# Recognizing the strands and loops of RimM with a helical minibinder

The site on bacterial ribosome maturation factor RimM poses a problem of mixed chemistry. Its strands and loops place methionine, isoleucine and tyrosine side chains beside charged groups and exposed backbone. A binder must cover the greasy parts without stranding polar atoms that give up their water.

Target sequence: MTDNTPLTLAAITGAHGVRGDVRLKLLGEGLEALKAHSSFNEGTLTLKSVRSDNKGGAIARFAEVQGREQAEKLRGTTLTVPREALPPLEEGEYYFADLIGLDAVTDAGKRVGKVIDVHNYGATDIVEIAKDPVPEKGMKTFMVPMTTHAVVEWNGERIVIATDFAHPD

Starting binder: QDEKKIMKSFMKAYLKKMLELLEQGDIEELKEMYDYFKRIFEPFFGEEEIEEIAKEFLSEEEFEKFKKIEKEIESQ

The predicted pose of the binder on its target:
Amino acid sequence: MTDNTPLTLAAITGAHGVRGDVRLKLLGEGLEALKAHSSFNEGTLTLKSVRSDNKGGAIARFAEVQGREQAEKLRGTTLTVPREALPPLEEGEYYFADLIGLDAVTDAGKRVGKVIDVHNYGATDIVEIAKDPVPEKGMKTFMVPMTTHAVVEWNGERIVIATDFAHPD
Amino acid sequence: QDEKKIMKSFMKAYLKKMLELLEQGDIEELKEMYDYFKRIFEPFFGEEEIEEIAKEFLSEEEFEKFKKIEKEIESQ
């Protein structure tokens, strides 16, 4: 049985300028992964241009978006591609988009939250987990490196965190 | 070594998150994350190496913001 869930590569965070450009939060795989595709959301969004905003995000123009009002209405829209549009995974690889949304539990069985993002600034991918329930005080998220010491296992529904790396409080 | 590289990647992720919290105006959460950041990374790298890594990794504008965070929280 194959997973046919579209993969999310970015989220629109709002308008940029007045001509219909949108600001993107890039999710995991980065700008180059996004640039490899011209069609998103089952063909409803056609990428005309995209460039780095030099802050980890991007500015994009879509053919279907003609002005600031249309761009603002797309705030919160995710950019998705079908799995068939992605390069095949090699052994030991994963798409960042497949980690986002997983329930995070400790190896002692305690649910601590959900994965909301994946970062890479060097030697290892870093998973960001939003705590659930959301605490009234303190850090609302915490991060875990994708190493065998910190991540015991994961699958299509959950990621299992070694208790020492969990930050529930 | 691999451990040091992993810790640098880990630290860089928190640096970016703190700047995000600052931009969003989430100052109370930022203070808590800064305290956590110091507790985790200062024993491993020391204060001077943290500054060097941050200066090399962050843009000039981002680094100035990080220094402001540092000053504001430590003055309390």

Structures and outcomes alike are computed, so prediction rather than experiment settles every comparison. Each round edits the baseline, the best design so far. The binder has 76 residues, and every residue numbered above 100 belongs to the target.

## Round 1: Ile6Val, Phe10Val, Lys17Asn

With these edits to helix 1, the binder is predicted to bind far worse. In the baseline, Ile6 touches Thr124 and Thr147, Phe10 covers Ile126, Met143 and Pro145, and Lys17 forms a salt bridge with Glu128. The shorter replacements probably sacrifice both packing and charge pairing, but the variant has no reliable pose to inspect.

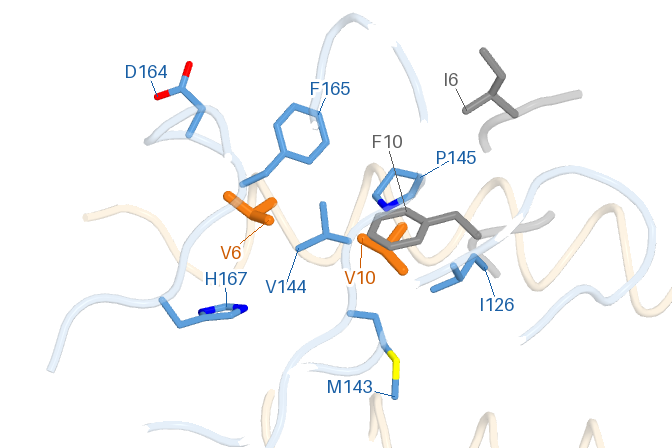
Phe10Val and Ile6Val near Ile126, Met143 and Pro145, with old side chains gray, new ones orange and target residues blue. Throughout, dashed lines are the polar contacts of just the one model drawn; the text follows the consensus of the predictions, so the two can differ.

## Round 2: Tyr14Leu, Lys16Pro, Lys17Glu

This combination is predicted to bind much worse, and its placement is uncertain. Tyr14 originally touches Met139 and hydrogen-bonds to the Met143 backbone, while Lys16 lies against Tyr121. Proline may disrupt helix 1, and Glu17 would face Glu128 with a like charge.

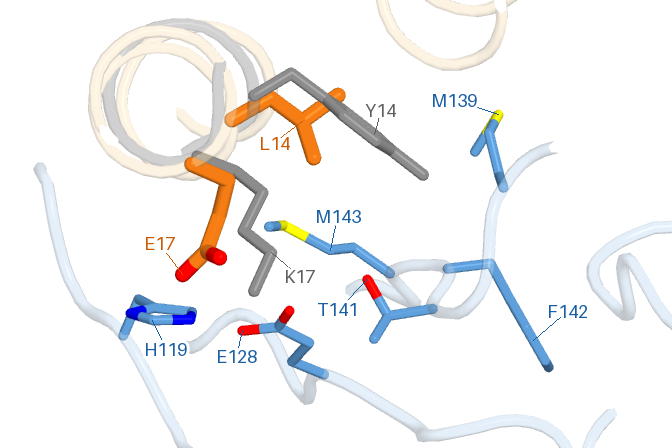
Lys17Glu and Tyr14Leu, laid onto the baseline pose, near Glu128, Met139 and Met143.

## Round 3: Phe10Lys, Ala13Ser, Tyr36His

Predicted binding falls sharply, and no dependable pose emerges. Phe10 and Ala13 normally share Ile126 and Met143, while Tyr36 on helix 2 touches Met139 and His167. Putting a charge and a hydroxyl against nonpolar surface plausibly costs more in lost hydration than it returns.

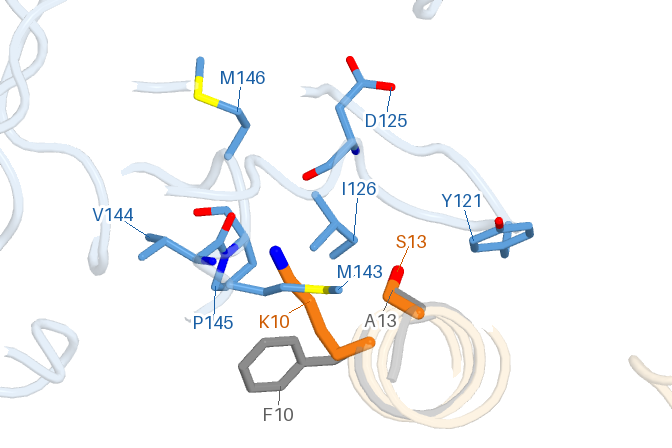
Phe10Lys and Ala13Ser, superimposed on the baseline pose, near Tyr121, Ile126 and Met143.

## Round 4: Ile6Leu, Tyr14Phe, Met33Phe

Although all the edits are conservative, the variant is predicted to bind far worse. Leu6 loses Thr147, and Phe14 loses Met139 and the backbone hydrogen bond. On helix 2, Phe33 keeps Met139 and adds Met143. These mixed changes do not readily explain so large a drop.

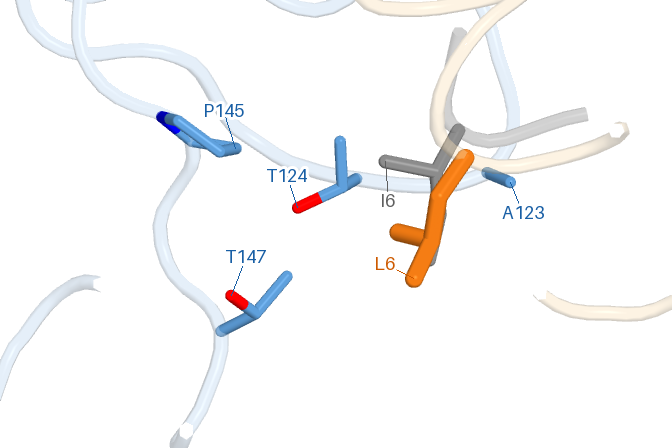
Ile6Leu beside Thr124, Pro145 and Thr147.

## Round 5: Phe10Leu, Tyr14Leu, Glu28Asp

The edited design is predicted to bind better and becomes the baseline. Leu10 keeps Ile126 and Met143 but releases Pro145, which Ile6 takes up in place of Thr124. Leu14 retains only Met143, and position 28 makes no lasting contact before or after. Ser9 gains a hydrogen bond to the Thr124 backbone.

The smaller leucines may let helix 1 settle more closely, though no edit can be credited alone. The hydrogen bond from Tyr14 is evidently dispensable in this setting.

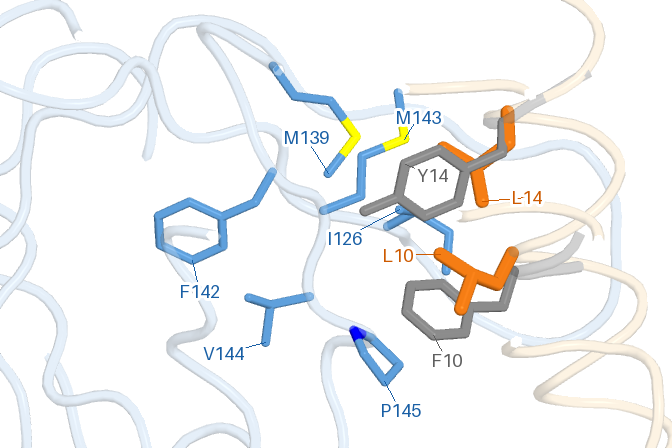
Phe10Leu and Tyr14Leu near Ile126, Met143 and Pro145.

## Round 6: Lys12Tyr

Predicted binding is essentially unchanged, so Lys12 stays. The lysine, on helix 1, touches Tyr121 and hydrogen-bonds to its backbone. Tyrosine gives up that bond but adds Gly122, while Ala13 loses Tyr121. The exchanges appear to cancel.

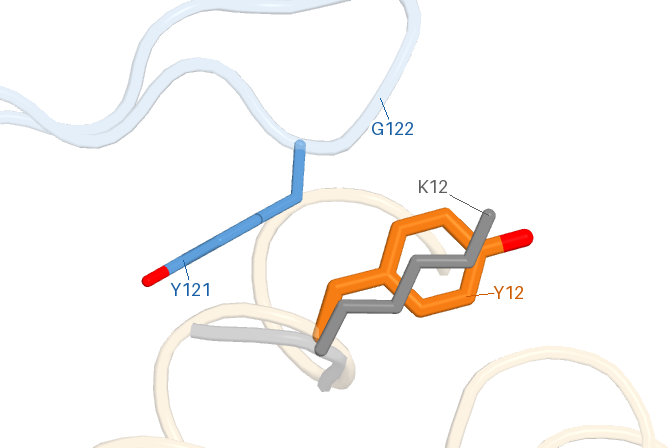
Lys12Tyr beside Tyr121 and Gly122.

## Round 7: Lys17Arg

Arginine here is predicted to bind worse. It preserves the salt bridge and the Met143 contact but no longer packs against Glu128. Since the charge is the same, the broad guanidinium group may simply fit less well than lysine's compact tip.

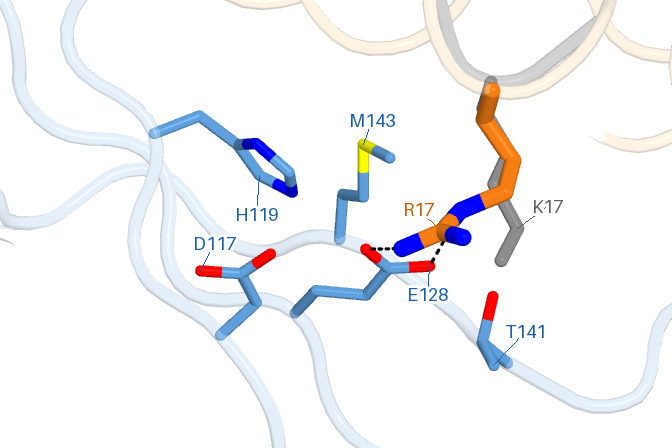
Lys17Arg near Glu128, Thr141 and Met143.

## Round 8: Met33Trp

The tryptophan variant is predicted to bind better and is carried forward. Methionine reaches only Met139, whereas the indole spans Met139, Thr141 and Met143. Flexible, polarizable methionines pack well against aromatic rings, so the wider coverage is a likely source of the gain. Lys17 packs less against Glu128 but keeps its salt bridge.

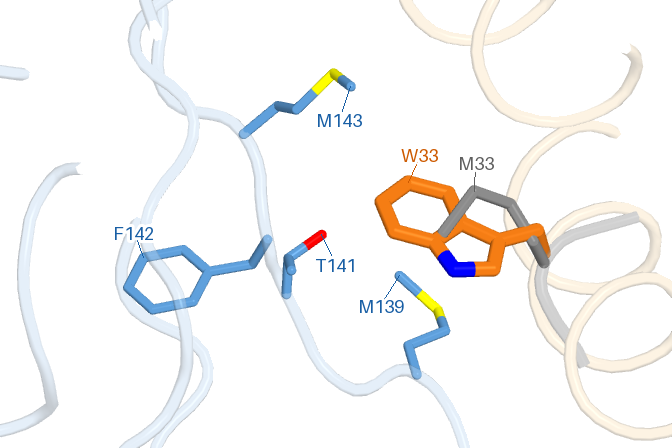
Met33Trp beside Met139, Thr141 and Met143.

## Round 9: Lys12Val, Glu29Gln, Glu32Thr

Together these edits are predicted to bind far worse. Val12 loses the hydrogen bond to Tyr121. On helix 2, Gln29 keeps glutamate's bond to the Lys140 backbone and adds one to Gly138 but leaves Met139, which Thr32 now touches. Ser9 parts from Thr124. Lost negative charge near Lys140 may contribute, as may the modest helix propensity of valine and threonine.

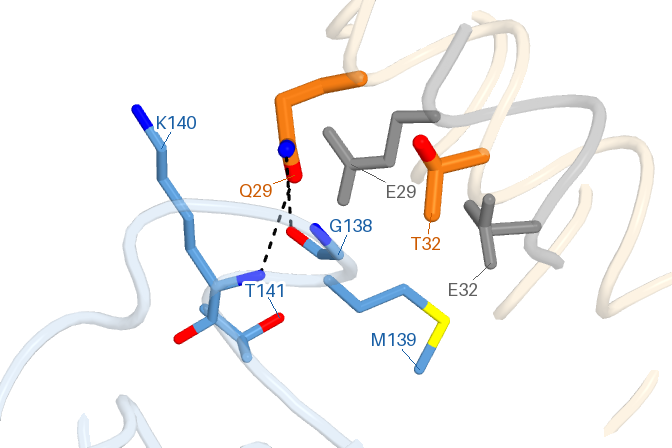
Glu29Gln and Glu32Thr along Gly138, Met139 and Lys140.

## Round 10: Leu14Met, Glu29Ile, Phe57Leu

The result is predicted to bind much worse. Met14 still meets Met143, but Ile29 only grazes the loop and cannot make the Lys140 hydrogen bond. On helix 3, Leu57 loses phenylalanine's contact with Tyr121, and Lys12 also loses its bond to that residue. The interface seems to loosen at both loops.

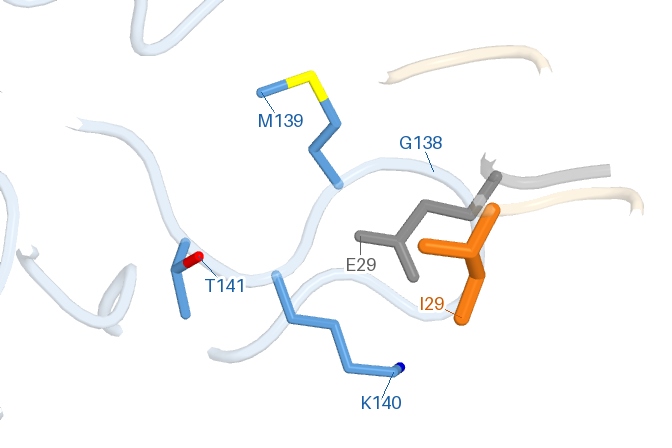
Glu29Ile near Gly138 and Lys140.

## Round 11: Lys12Thr, Trp33His, Tyr36Leu

This design is predicted to bind far worse and cannot be placed with confidence. Trp33 and Tyr36 both cover Met139 in the baseline, and Lys12 lies along Tyr121. Each replacement is smaller, and histidine is more polar than tryptophan, so reduced coverage is a reasonable explanation.

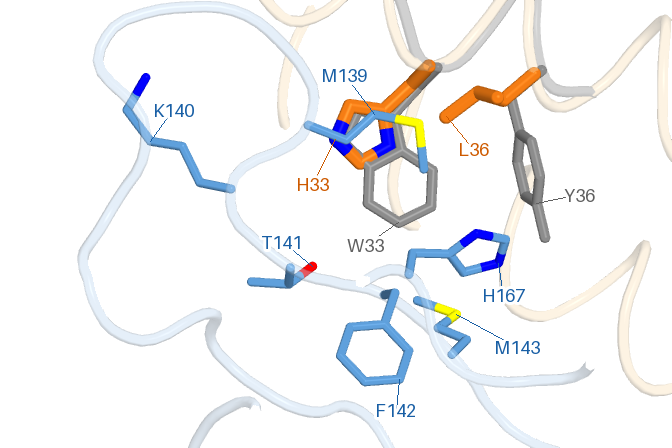
Trp33His and Tyr36Leu, overlaid on the baseline pose, near Met139, Thr141 and Met143.

## Round 12: Ile6Phe, Ala13Asn, Glu29Leu

A large loss of binding is predicted, with no trustworthy pose. Ala13 nestles among His119, Tyr121, Ile126 and Met143, where asparagine probably lacks room. Phe6 could also crowd Pro145 and Thr147, and the Leu29 side chain cannot hydrogen-bond to Lys140.

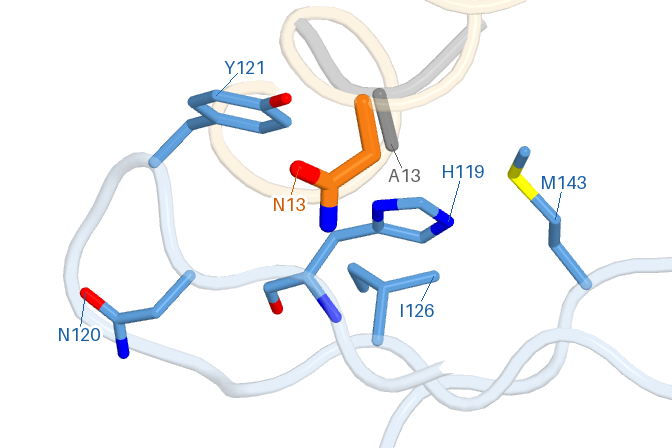
Ala13Asn, laid onto the baseline pose, among His119, Tyr121, Ile126 and Met143.

## Round 13: Ser9Val, Leu14Trp, Glu29Trp

The bulkier variant is predicted to bind far worse. Val9 and Trp14 touch more of the target, but the bonds from positions 9 and 29 to its backbone disappear. The pose shifts, and Trp33 loses Thr141 and Met143. Even a new salt bridge between Glu32 and Lys131 fails to compensate, suggesting that the added bulk displaces a better fit.

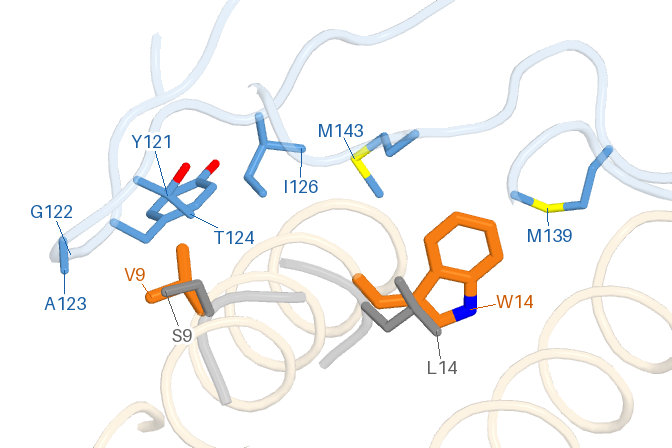
Ser9Val and Leu14Trp near Thr124, Ile126, Met139 and Met143.

## Round 14: Ser9Ala

Alanine is predicted to bind about as well, and Ser9 is retained. The hydrogen bonds to the Ala123 and Thr124 backbone vanish, while Ala9 touches Gly122 and Ile6 regains Thr124. Those bonds may do little more than replace bonds to water.

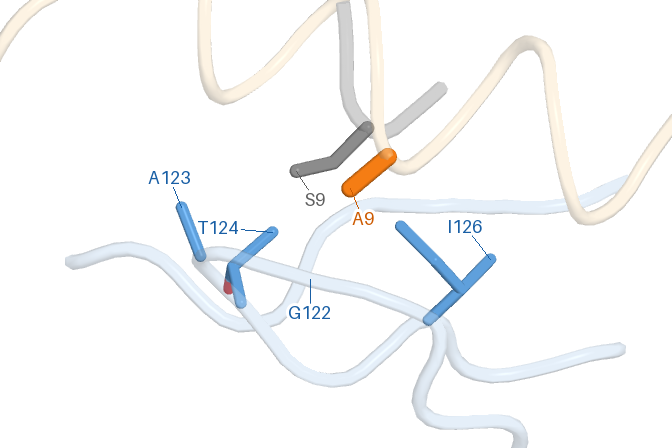
Ser9Ala beside Gly122, Ala123 and Thr124.

## Round 15: Leu14Glu, Lys17Arg, Glu29Ala

Here the design is predicted to bind much worse. Glu14 scarcely reaches Met143, Arg17 trades the salt bridge for hydrogen bonds to Thr141, and Ala29 touches only Gly138. The binder's Glu20 also comes close to Glu128. Poorer packing and charge repulsion probably compound each other.

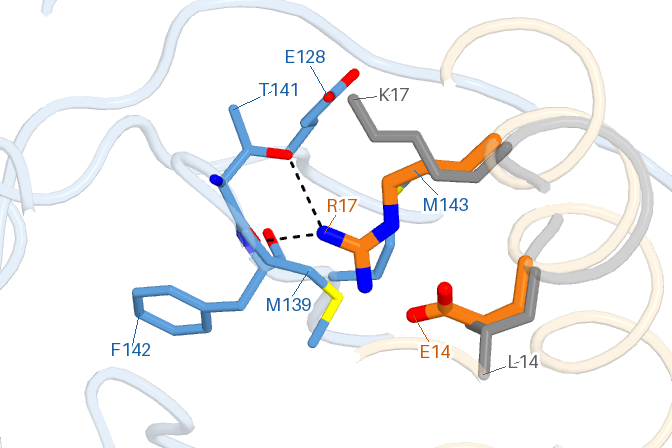
Lys17Arg and Leu14Glu near Glu128, Thr141 and Met143.

## Round 16: Lys12Met, Lys16Phe, Glu29Leu

These hydrophobic replacements are predicted to bind far worse. Met12 and Phe16 still touch Tyr121, but Phe57 loses it, and the backbone bonds from positions 12 and 29 are gone. Leu29 merely brushes its loop. Extra nonpolar surface seems of little use unless it fits.

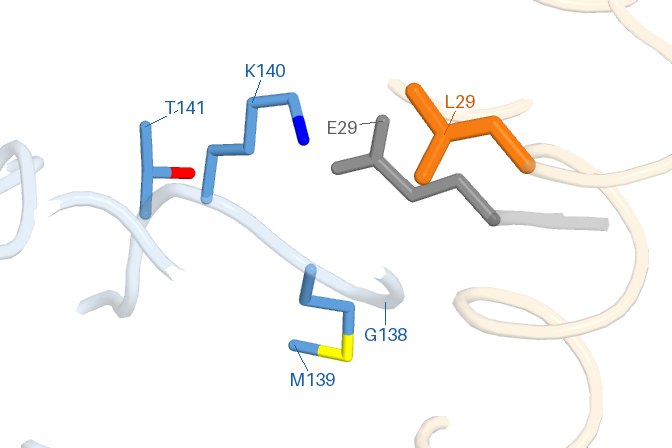
Glu29Leu near Gly138, Met139 and Lys140.

## Round 17: Ile40Glu

No appreciable change in binding is predicted, and the baseline stands. Neither side chain at this helix 2 position holds a steady contact with RimM. Elsewhere, Lys5 meets Ala123 and Ile6 meets Thr124, without evident benefit.

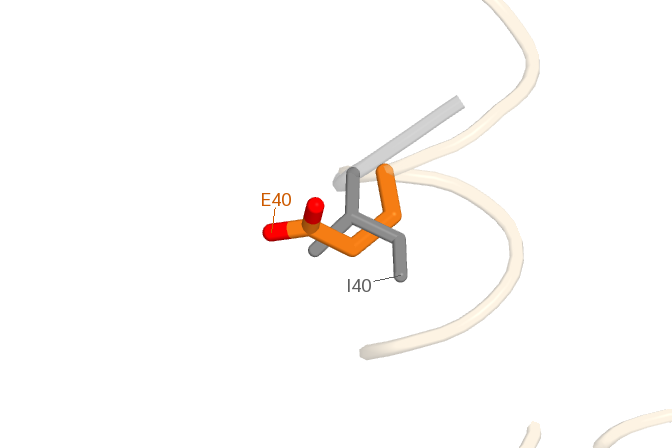
Ile40Glu, with no target residue close enough to draw.

## Round 18: Gln1Pro

The variant is predicted to bind much like the baseline and is not kept. Both residues lack lasting target contacts, and proline at the chain's start has little helix to disturb.

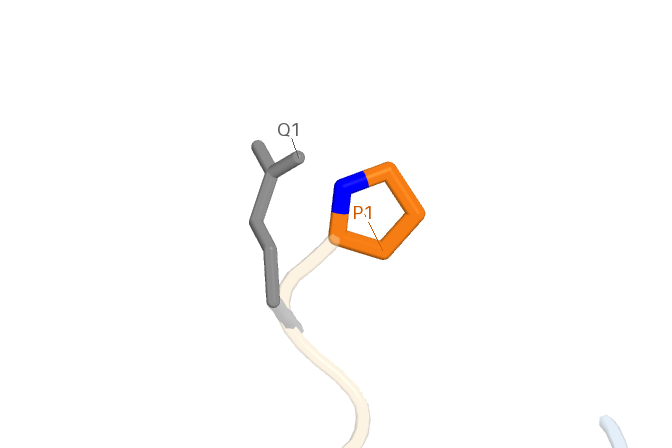
Gln1Pro, with the baseline binder laid onto the new pose and no target residue near enough to draw.

## The resulting design

The best design comes from round 8 and carries Phe10Leu, Tyr14Leu, Glu28Asp and Met33Trp. It is predicted to bind far better than the starting design, with a confidently modelled interface.

Final binder: QDEKKIMKSLMKALLKKMLELLEQGDIDELKEWYDYFKRIFEPFFGEEEIEEIAKEFLSEEEFEKFKKIEKEIESQ

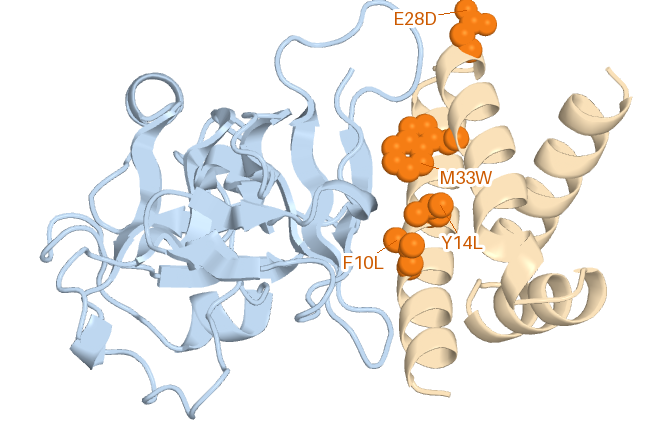
The final complex, with the target pale blue, the binder pale orange and the changed side chains as orange spheres.

## What RimM asks of a binder

The predictions favor fitted nonpolar packing around Ile126 and Met143, supplied by Leu10, a small Ala13 and Leu14. Ile6 extends it to Pro145 and Thr147. A broad aromatic at position 33 has direct support, with tryptophan spanning Met139, Thr141 and Met143, and Tyr36 adds cover on Met139.

Around this center, the favored design pairs Lys17, in preference to arginine, with Glu128 and sets Lys12, Lys16 and Phe57 against Tyr121. Glu29 bonds to the Lys140 backbone, and every variant replacing it is predicted to bind far worse, though always with other edits present. Position 9 accepts serine or alanine, and position 12 tolerates tyrosine.

The grouped edits argue, less directly, against charge at positions 10 and 14, larger or polar residues at 13, proline within helix 1, and hydrophobic replacements for Glu29.